# Antibody Fv variants against toxin YoeB

The target is toxin YoeB from Candidatus Uhrbacteria bacterium.

Target sequence: MPPEILRITEKKHIIPYLEARQLMQQYEKVKAQLLSGDTFRTSFKELNPQNSGIWSFRINKQFRAHSIFNGNTLRVYKIDNHQ

Starting Fv, numbered sequentially along each chain: VH: EVQLVESGGGLVKPGGSLKLSCAASGFTLSKFMMSWVRQSPEKRLEWVAEVSGDGSFTYYPDTLTGRFTISRDNAKNTLYLEMTSLRSEDTAMYYCASYRYWTQYWGQGTLVTVSA VL: DIVMTQSPSSLAVSVGEKVTMSCRSSQSLLDDDGTNDDLAWFQQKPGQSPKMLIYWASTRYSGVPDRFTGSGSGTDFTLTISSVQAEDLAVYYCKQFKDNYTFGGGTKLEIK

Computed backbone of the complex, before any changes:
């Protein structure tokens, strides 16, 4: 069971990456959904192997975020382009 | 102790309206996505509506769009389902439920009967 | 809508016996990135609301006994109870969460 997400933060390059690809509106929507506990529509899941500590969530059909917990803070460190 | 208690069910004629309530205790409702799920007399389960913790996102199955409205009042720790233009096929036990990071809470249901 | 079909509709077994039940979807439930099947199993005991047992086809929800095992992928899924207990008397539902949410018709498990 993951910790409760109280805050979402990003490594310094994440926001510029998203801005350059016009993804900020979709990303802000997904963050709001995660903060309300949406597991299904955001596809929020721990990546394999079991107990990796790496959590993925969907921004859209093409882009996913990879993140890790520090306490109740979910820190996004990578945007994966699944194309 | 966590509890979800539905109320507002009853007997109503076709074309009528009802507003169901789901009162939460033992947890803060605003931290949870909340859903309504109904179970027919034939025991078929059907998801009816869902709303985000702050109320900013609502979701409905395509087949029910326009007749049912989910809402929440976080100050009262209460979830609502407003149902209009009711039909006999809407007869069911209506449950409120929450799923947060695979944590689940369910109420015991409130019965809605739509009959002439 | 994704149609979920469960079989059998009911079965009866003795305590200690193994039970299998199946769930089939009209479309693949493998998620868009190909990592998990968006399928859950629920248990509803008489007079109670449903409770999640399994998610992502095979991951047991917290506190679910080891005797409950989910398996399968794509469109064909199985719930197995390895040694049925008296308290396992229930209706079991599969549910997809890939596109909207739809449930199967349920499998009623009775104890002889």
């Amino acid at each position: 069971m993951p910790p409760e997400i109280l805050r979402i933060t990003e490594k310094k390059h994440i926001i510029p990456y998203l801005e350059a690809r016009q993804l900020m509106q979709q990303y802000e929507k997904v963050k709001a959904q995660l903060l309300s506990g949406d597991t299904f529509r955001t596809s929020f899941k721990e990546l394999n192997p079991q107990n990796s500590g790496i959590w993925s969530f969907r921004i859209n059909k093409q882009f996913r975020a990879h993140s890790i917990f520090n306490g109740n803070t979910l820190r996004v460190y990578k945007i994966d382009n699944h194309q | 102790e966590v509890q979800l208690v539905e109320s507002g069910g009853g007997l109503v004629k076709p074309g009528g309206s009802l507003k169901l309530s789901c009162a939460a205790s033992g947890f803060t409702l605003s931290k949870f996505m909340m859903s309504w799920v109904r179970q027919s007399p034939e025991k078929r389960l059907e998801w009816v509506a869902e709303v985000s913790g702050d109320g900013s996102f609502t979701y409905y199955p395509d087949t029910l769009t326009g007749r049912f409205t989910i809402s929440r009042d976080n100050a009262k720790n209460t979830l609502y389902l407003e149902m209009t233009s009711l039909r006999s096929e809407d007869t069911a036990m209506y449950y409120c439920a929450s799923y947060r990071y695979w944590t689940q809470y369910w109420g015991q249901g409130t019965l809605v009967t739509v009959s002439a | 809508d994704i149609v979920m079909t469960q079989s059998p509709s009911s079965l009866a077994v003795s305590v200690g016996e193994k039970v299998t039940m199946s769930c089939r979807s009209s479309q693949s439930l493998l998620d868009d990135d190909g990592t998990n099947d968006d399928l859950a199993w629920f248990q509803q005991k008489p007079g109670q609301s449903p409770k999640m047992l399994i998610y992502w086809a095979s991951t047991r929800y917290s506190g679910v006994p080891d005797r409950f095992t989910g398996s399968g992928s794509g469109t064909d899924f199985t719930l197995t109870i390895s040694s049925v207990q008296a308290e396992d008397l229930a209706v079991y539902y599969c549910k997809q969460f890939k596109d909207n949410y739809t449930f199967g018709g349920g499998t009623k498990l009775e104890i002889k």

All structures and binding changes are computed rather than measured, reflecting how a model that predicts structures rates each variant's interface.

## 1. Heavy-chain E50R

In the E50R variant, predicted recognition of the target is poorer than in the starting design, which remains the reference. Glu50 in CDR-H2 forms a salt bridge with target Arg41. Arginine would replace that attraction with repulsion, which may explain why the variant cannot be placed reliably.

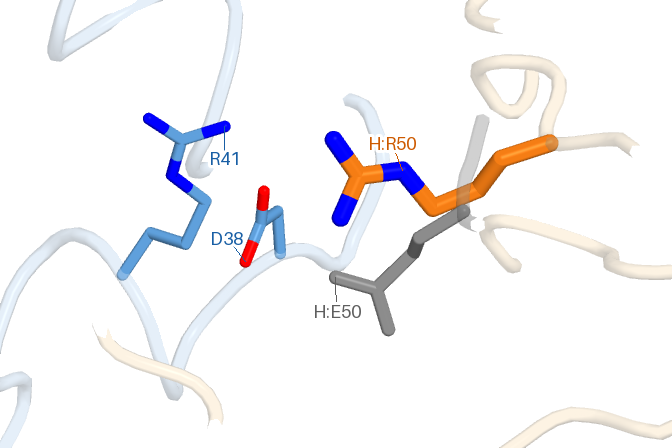
Heavy-chain E50R near target Asp38 and Arg41, with the old side chain gray, the new one orange and target residues blue. Here and below, any dashes link polar atoms that lie close in one sampled model; the discussion ignores those that don't recur across predictions.

## 2. Heavy-chain T103V and light-chain Y101N

Together, T103V and Y101N presumably make the binder inferior to the reference. Heavy-chain Thr103 has no stable contact, whereas light-chain Tyr101 in CDR-L3 rests against target Phe40 and Arg41 and hydrogen-bonds to the latter. Shortening the tyrosine is the likelier cause, but the variant's binding geometry is uncertain and neither substitution is isolated.

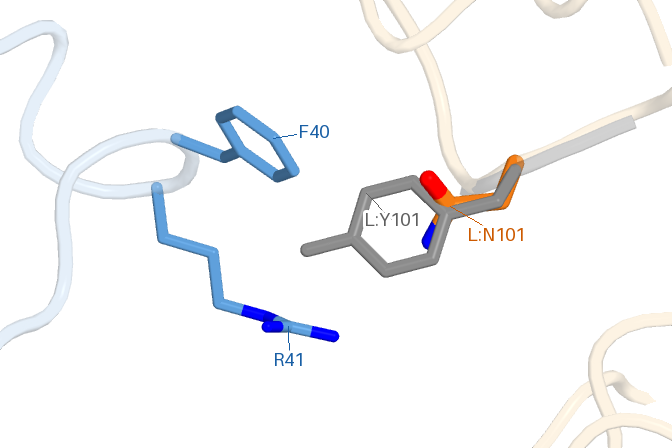
Light-chain Y101N, laid onto the earlier pose, near target Phe40 and Arg41.

## 3. Light-chain T35Y and D38K

This CDR-L1 pair is predicted to enhance affinity for the target and becomes the reference. Tyr35 trades threonine's hydrogen bond to target Lys45 for packing against Arg64. Asp38 has no stable contact, while Lys38 hydrogen-bonds to target Ser43, despite lying near the like charge of Arg58. Light-chain Asp31 also bonds to Ser43. These gains seem to outweigh the losses, which include heavy-chain Met33's backbone bond to target Ser36.

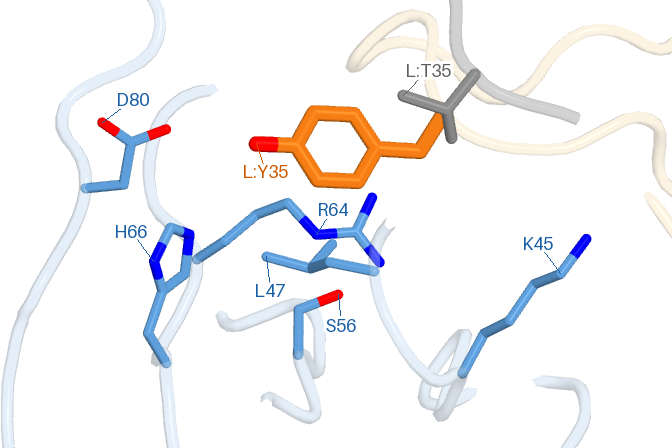
Light-chain T35Y near target Lys45, Arg64, His66 and Asp80.

## 4. Heavy-chain W102Y and light-chain F97Y

What W102Y and F97Y do, in the model, is boost binding, and both are carried forward. Heavy-chain Trp102 in CDR-H3 lies against target Met1, Pro2, Thr39, Phe44 and Trp55. Tyrosine keeps Met1 and Thr39 and adds a hydrogen bond to the Phe44 backbone. Light-chain position 97 in CDR-L3 contacts target Phe40 with either ring. The new bond is a plausible source of the gain, though this pair cannot establish that.

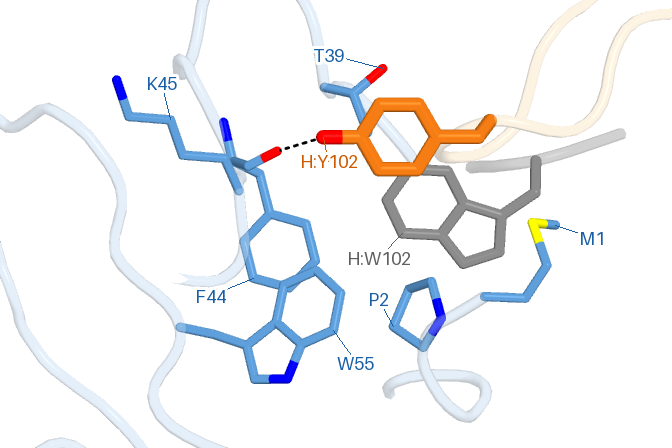
Heavy-chain W102Y near target Met1, Pro2, Thr39, Phe44 and Trp55.

## 5. Heavy-chain F32V and Y59N

With F32V and Y59N, predicted recognition is far poorer than in the reference, and no dependable binding geometry emerges. Phe32 in CDR-H1 only grazes target Ser36, but Tyr59 in CDR-H2 hydrogen-bonds to Gln33 and leans on Arg41. Asparagine is probably too short to do both, although losing Phe32 could also disturb its loop.

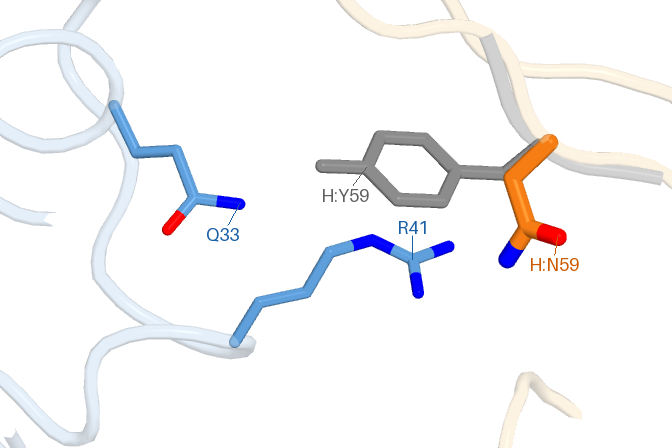
Heavy-chain Y59N, laid onto the earlier pose, near target Gln33 and Arg41.

## 6. Light-chain D32S

D32S presumably makes the binder inferior to the reference. Asp32 in CDR-L1 forms a salt bridge with target Arg58 and contacts Lys61. Serine instead hydrogen-bonds to target Arg64, apparently a poor substitute for a negative charge on this basic patch.

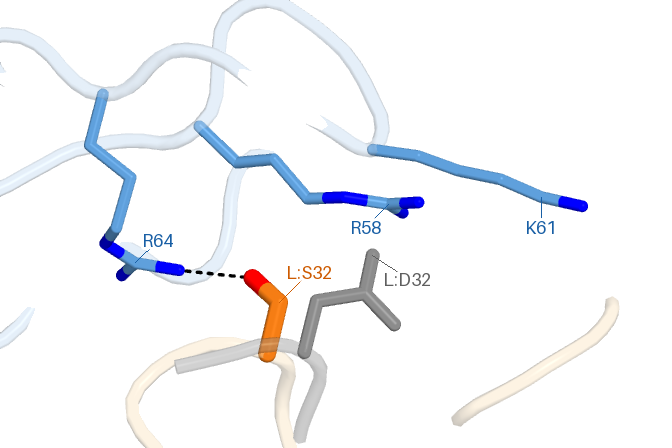
Light-chain D32S near target Arg58, Lys61 and Arg64.

## 7. Heavy-chain R100M and light-chain D32Y

Compared with the reference, this pair is predicted to reduce affinity. Heavy-chain Arg100 in CDR-H3 forms a salt bridge with target Glu4 and bonds to the Leu35 backbone; methionine merely rests against Gly37. Light-chain Tyr32 contacts target Arg58 and Lys61 without aspartate's charge, and neighboring Asp31 shifts from Lys45 to Arg58. Both substitutions trade charge pairing for packing, so either could be responsible.

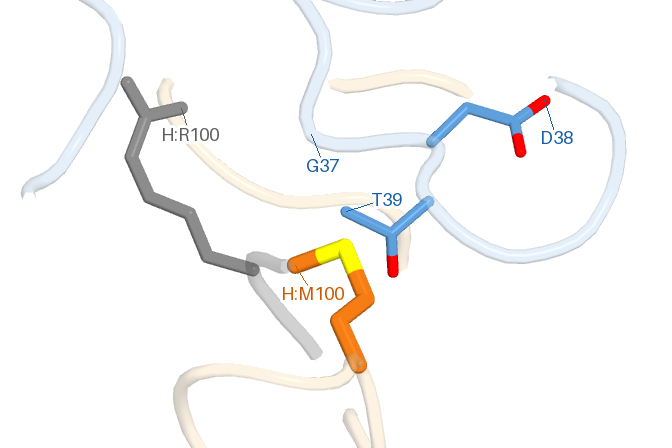
Heavy-chain R100M, with the old binder laid onto the new pose, near target Gly37, Asp38 and Thr39.

## 8. Heavy-chain T103R

T103R boosts modelled binding and joins the reference. Thr103 in CDR-H3 only brushes target Met1, whereas arginine lies along it and hydrogen-bonds to the Pro2 backbone. Light-chain Tyr61 also reaches Met1, and heavy-chain Tyr101 gains contacts with target Glu4 and Leu35 while losing its bond to Thr39. The longer hydrogen-bond donor appears to secure the target's N-terminal end.

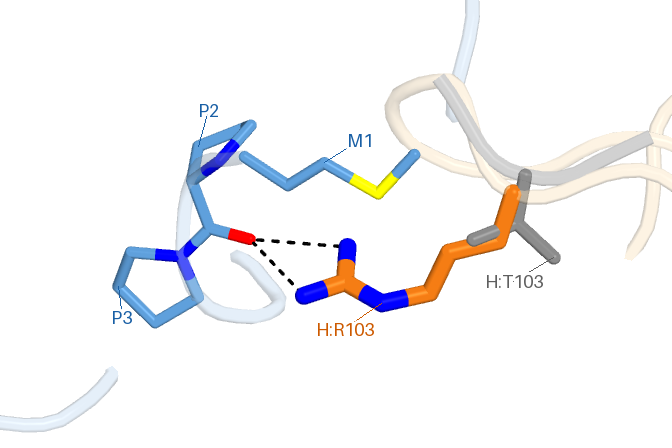
Heavy-chain T103R near target Met1, Pro2 and Pro3.

## 9. Heavy-chain Y59Q and light-chain Y97L

In this variant, predicted recognition is far poorer than in the reference. The substitutions remove heavy-chain Tyr59's ring from beside target Gln33 and Arg41, and light-chain Tyr97's ring from Phe40. The complex is too uncertain to assign new contacts. As in variant 5, an amide seems a poor replacement at position 59, but again a second substitution clouds the attribution.

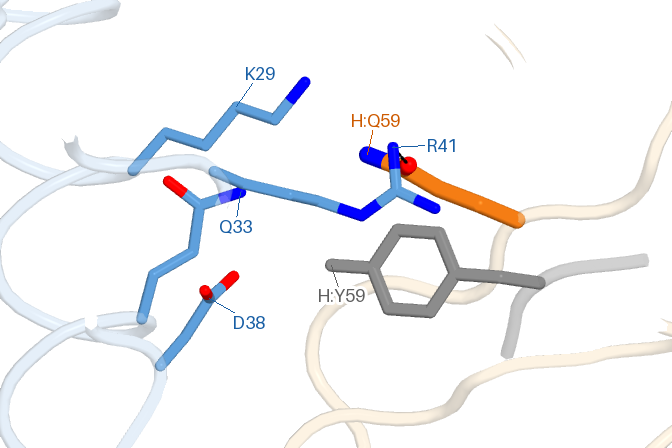
Heavy-chain Y59Q near target Lys29, Gln33, Asp38 and Arg41.

## 10. Heavy-chain Y99I and light-chain Y55A

Y99I with Y55A presumably leaves the binder inferior to the reference. Heavy-chain Ile99 in CDR-H3 still contacts target Phe40, as tyrosine does. In the light-chain framework, Ala55 gives up tyrosine's faint contacts with target Met1 and Phe40. Heavy-chain Arg100 and Tyr101 both lose packing against target Glu4, suggesting that the removed rings help position CDR-H3.

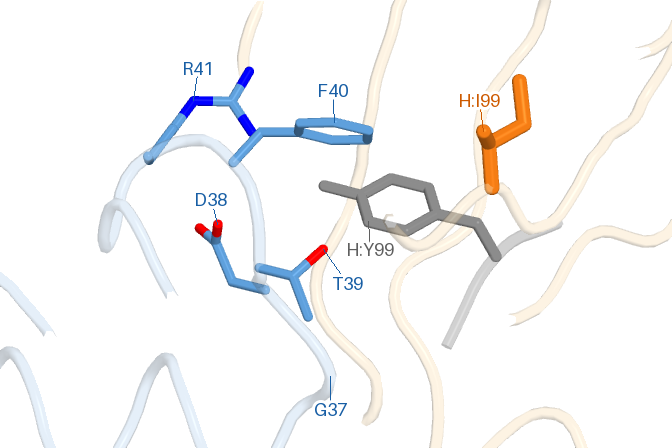
Heavy-chain Y99I near target Gly37, Asp38, Thr39, Phe40 and Arg41.

## 11. Heavy-chain Y102W

Restoring tryptophan is predicted to reduce affinity sharply. Trp102 reaches target Pro3 and Glu4 but loses tyrosine's Phe40 contact and its hydrogen bond to the Phe44 backbone. Neighboring Tyr101 loses contacts with target Glu4, Ile5 and Leu34. This single substitution shows that the current background favors Tyr102, probably for its smaller ring and well-placed hydroxyl.

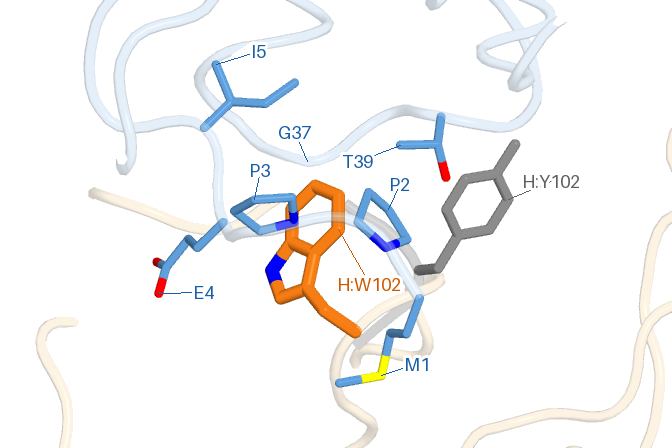
Heavy-chain Y102W, with the old binder laid onto the new pose, near target Met1 through Ile5, Gly37 and Thr39.

## 12. Heavy-chain M33L and light-chain D31I

What M33L and D31I are expected to do is reduce binding. Heavy-chain Leu33 in CDR-H1 keeps methionine's contact with target Asp38 and adds Gly37. Light-chain Asp31 in CDR-L1 bonds to target Ser43 and forms salt bridges with Lys45 and Arg64, whereas isoleucine only skims Ser43. Light-chain Asp33 also loses its bridge to Lys45. The disrupted charge network is the likelier cause.

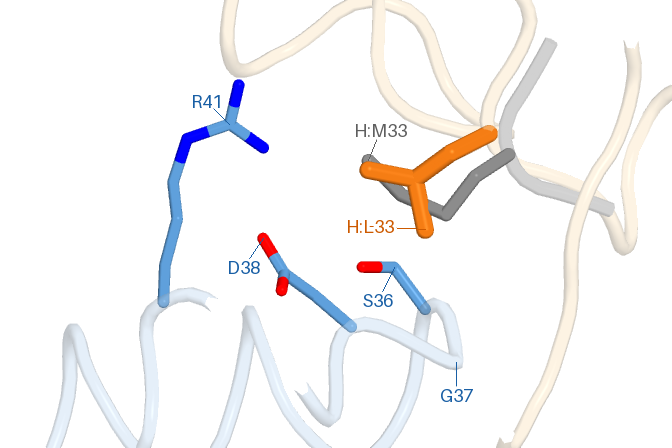
Heavy-chain M33L near target Ser36, Gly37, Asp38 and Arg41.

## 13. Heavy-chain Y99R and light-chain D32S

With Y99R and D32S, predicted recognition is far poorer than in the reference. Heavy-chain Arg99 keeps the target Phe40 contact and gains a salt bridge with Asp38, but sits near the like charge of Arg41. Heavy-chain Tyr101 loses its bonds to target Leu34 and Leu35. Light-chain Ser32 again exchanges the Arg58 bridge for a hydrogen bond to Arg64. Since D32S is unfavorable alone in variant 6, the share due to Y99R is unclear.

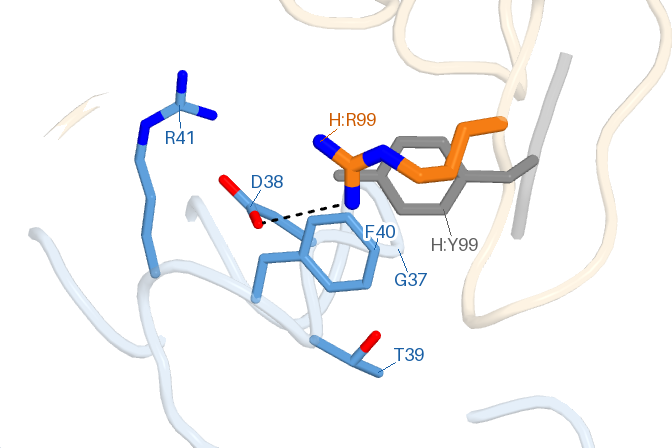
Heavy-chain Y99R near target Gly37, Asp38, Thr39, Phe40 and Arg41.

## 14. Light-chain D32S

On its own, D32S presumably makes the binder far inferior to the current reference. Asp32 here pairs with target Arg58, contacts Lys61 and makes a backbone hydrogen bond with His82. Serine only grazes these residues and Arg64. This reinforces the case for a negative charge, and suggests that D32S could account for much of the drop in variant 13.

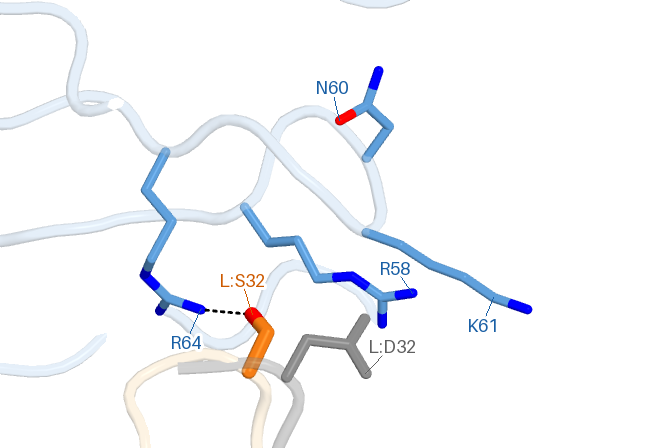
Light-chain D32S near target Arg58, Asn60, Lys61 and Arg64.

## 15. Light-chain G34V and Y101G

This pair is predicted to reduce affinity greatly. Gly34 in CDR-L1 just reaches target His82 and Tyr101 in CDR-L3 hydrogen-bonds to Arg41, while neither replacement makes a stable contact. Light-chain Asp31 also loses its bridge to target Lys45, pairing with Arg58. Valine may strain the acidic loop, and the missing tyrosine echoes variant 2, but the effects cannot be separated.

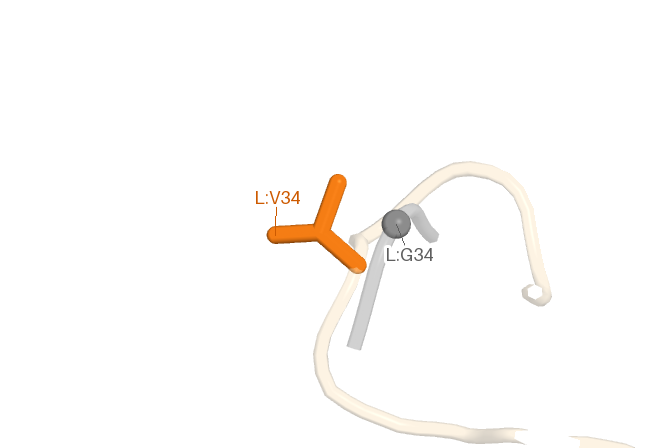
Light-chain G34V, with no target residue close enough to be drawn.

## 16. Heavy-chain S52N and light-chain Y97W

S52N and Y97W reduce modelled binding. Heavy-chain Asn52 in CDR-H2 stays peripheral, brushing target Ala32 as well as Ser36, and light-chain Trp97 keeps the Phe40 contact. Heavy-chain Phe57, however, loses target Ala32 and Gln33, and heavy-chain Tyr101 loses packing against Leu34. The larger side chains may nudge these loops out of place.

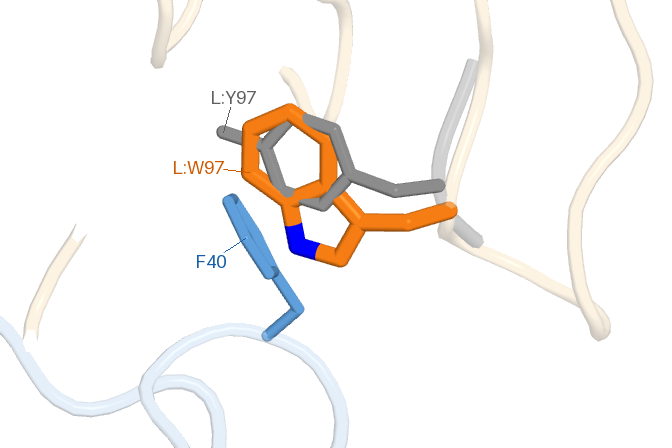
Light-chain Y97W near target Phe40.

## What YoeB wants from a binder

The best design is variant 8, carrying heavy-chain W102Y and T103R with light-chain T35Y, D38K and F97Y. It is predicted to bind far better than the starting design, with moderate confidence in its interface.

Final sequence: VH: EVQLVESGGGLVKPGGSLKLSCAASGFTLSKFMMSWVRQSPEKRLEWVAEVSGDGSFTYYPDTLTGRFTISRDNAKNTLYLEMTSLRSEDTAMYYCASYRYYRQYWGQGTLVTVSA VL: DIVMTQSPSSLAVSVGEKVTMSCRSSQSLLDDDGYNDKLAWFQQKPGQSPKMLIYWASTRYSGVPDRFTGSGSGTDFTLTISSVQAEDLAVYYCKQYKDNYTFGGGTKLEIK

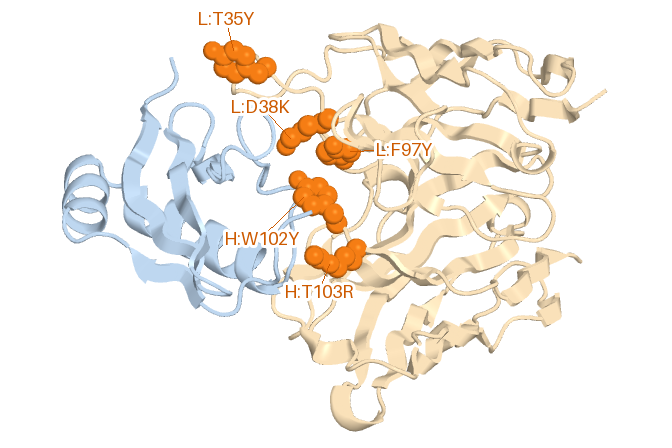
The final complex, with the target pale blue, the binder pale orange and side chains that differ from the start as orange spheres.

The predictions favor an acidic CDR-L1, with light-chain Asp31, Asp32 and Asp33 facing target Lys45, Arg58, Lys61 and Arg64. Asp32 has the most direct support. Nearby, light-chain Lys38 bonds to target Ser43 and the Phe40 backbone, though its benefit is not separated from that of Tyr35.

In CDR-H3, they favor a tyrosine at heavy-chain 102 that bonds to the target Phe44 backbone, and an arginine at 103 that reaches Met1 and Pro2. Heavy-chain Arg100 pairs with target Glu4, while heavy-chain Tyr101, never substituted, bonds to the backbone of Ile5, Leu34, Leu35 and Gly37.

Around target Arg41, the model prefers acidic heavy-chain Glu50 and, on evidence from paired substitutions, tyrosines at heavy-chain 59 and light-chain 101. Target Phe40 is met by the rings of heavy-chain Tyr99 and light-chain Tyr97.

The predictions argue against placing positive charge opposite target Arg41, neutralizing the CDR-L1 aspartates, shortening the interface tyrosines or returning tryptophan to heavy-chain 102.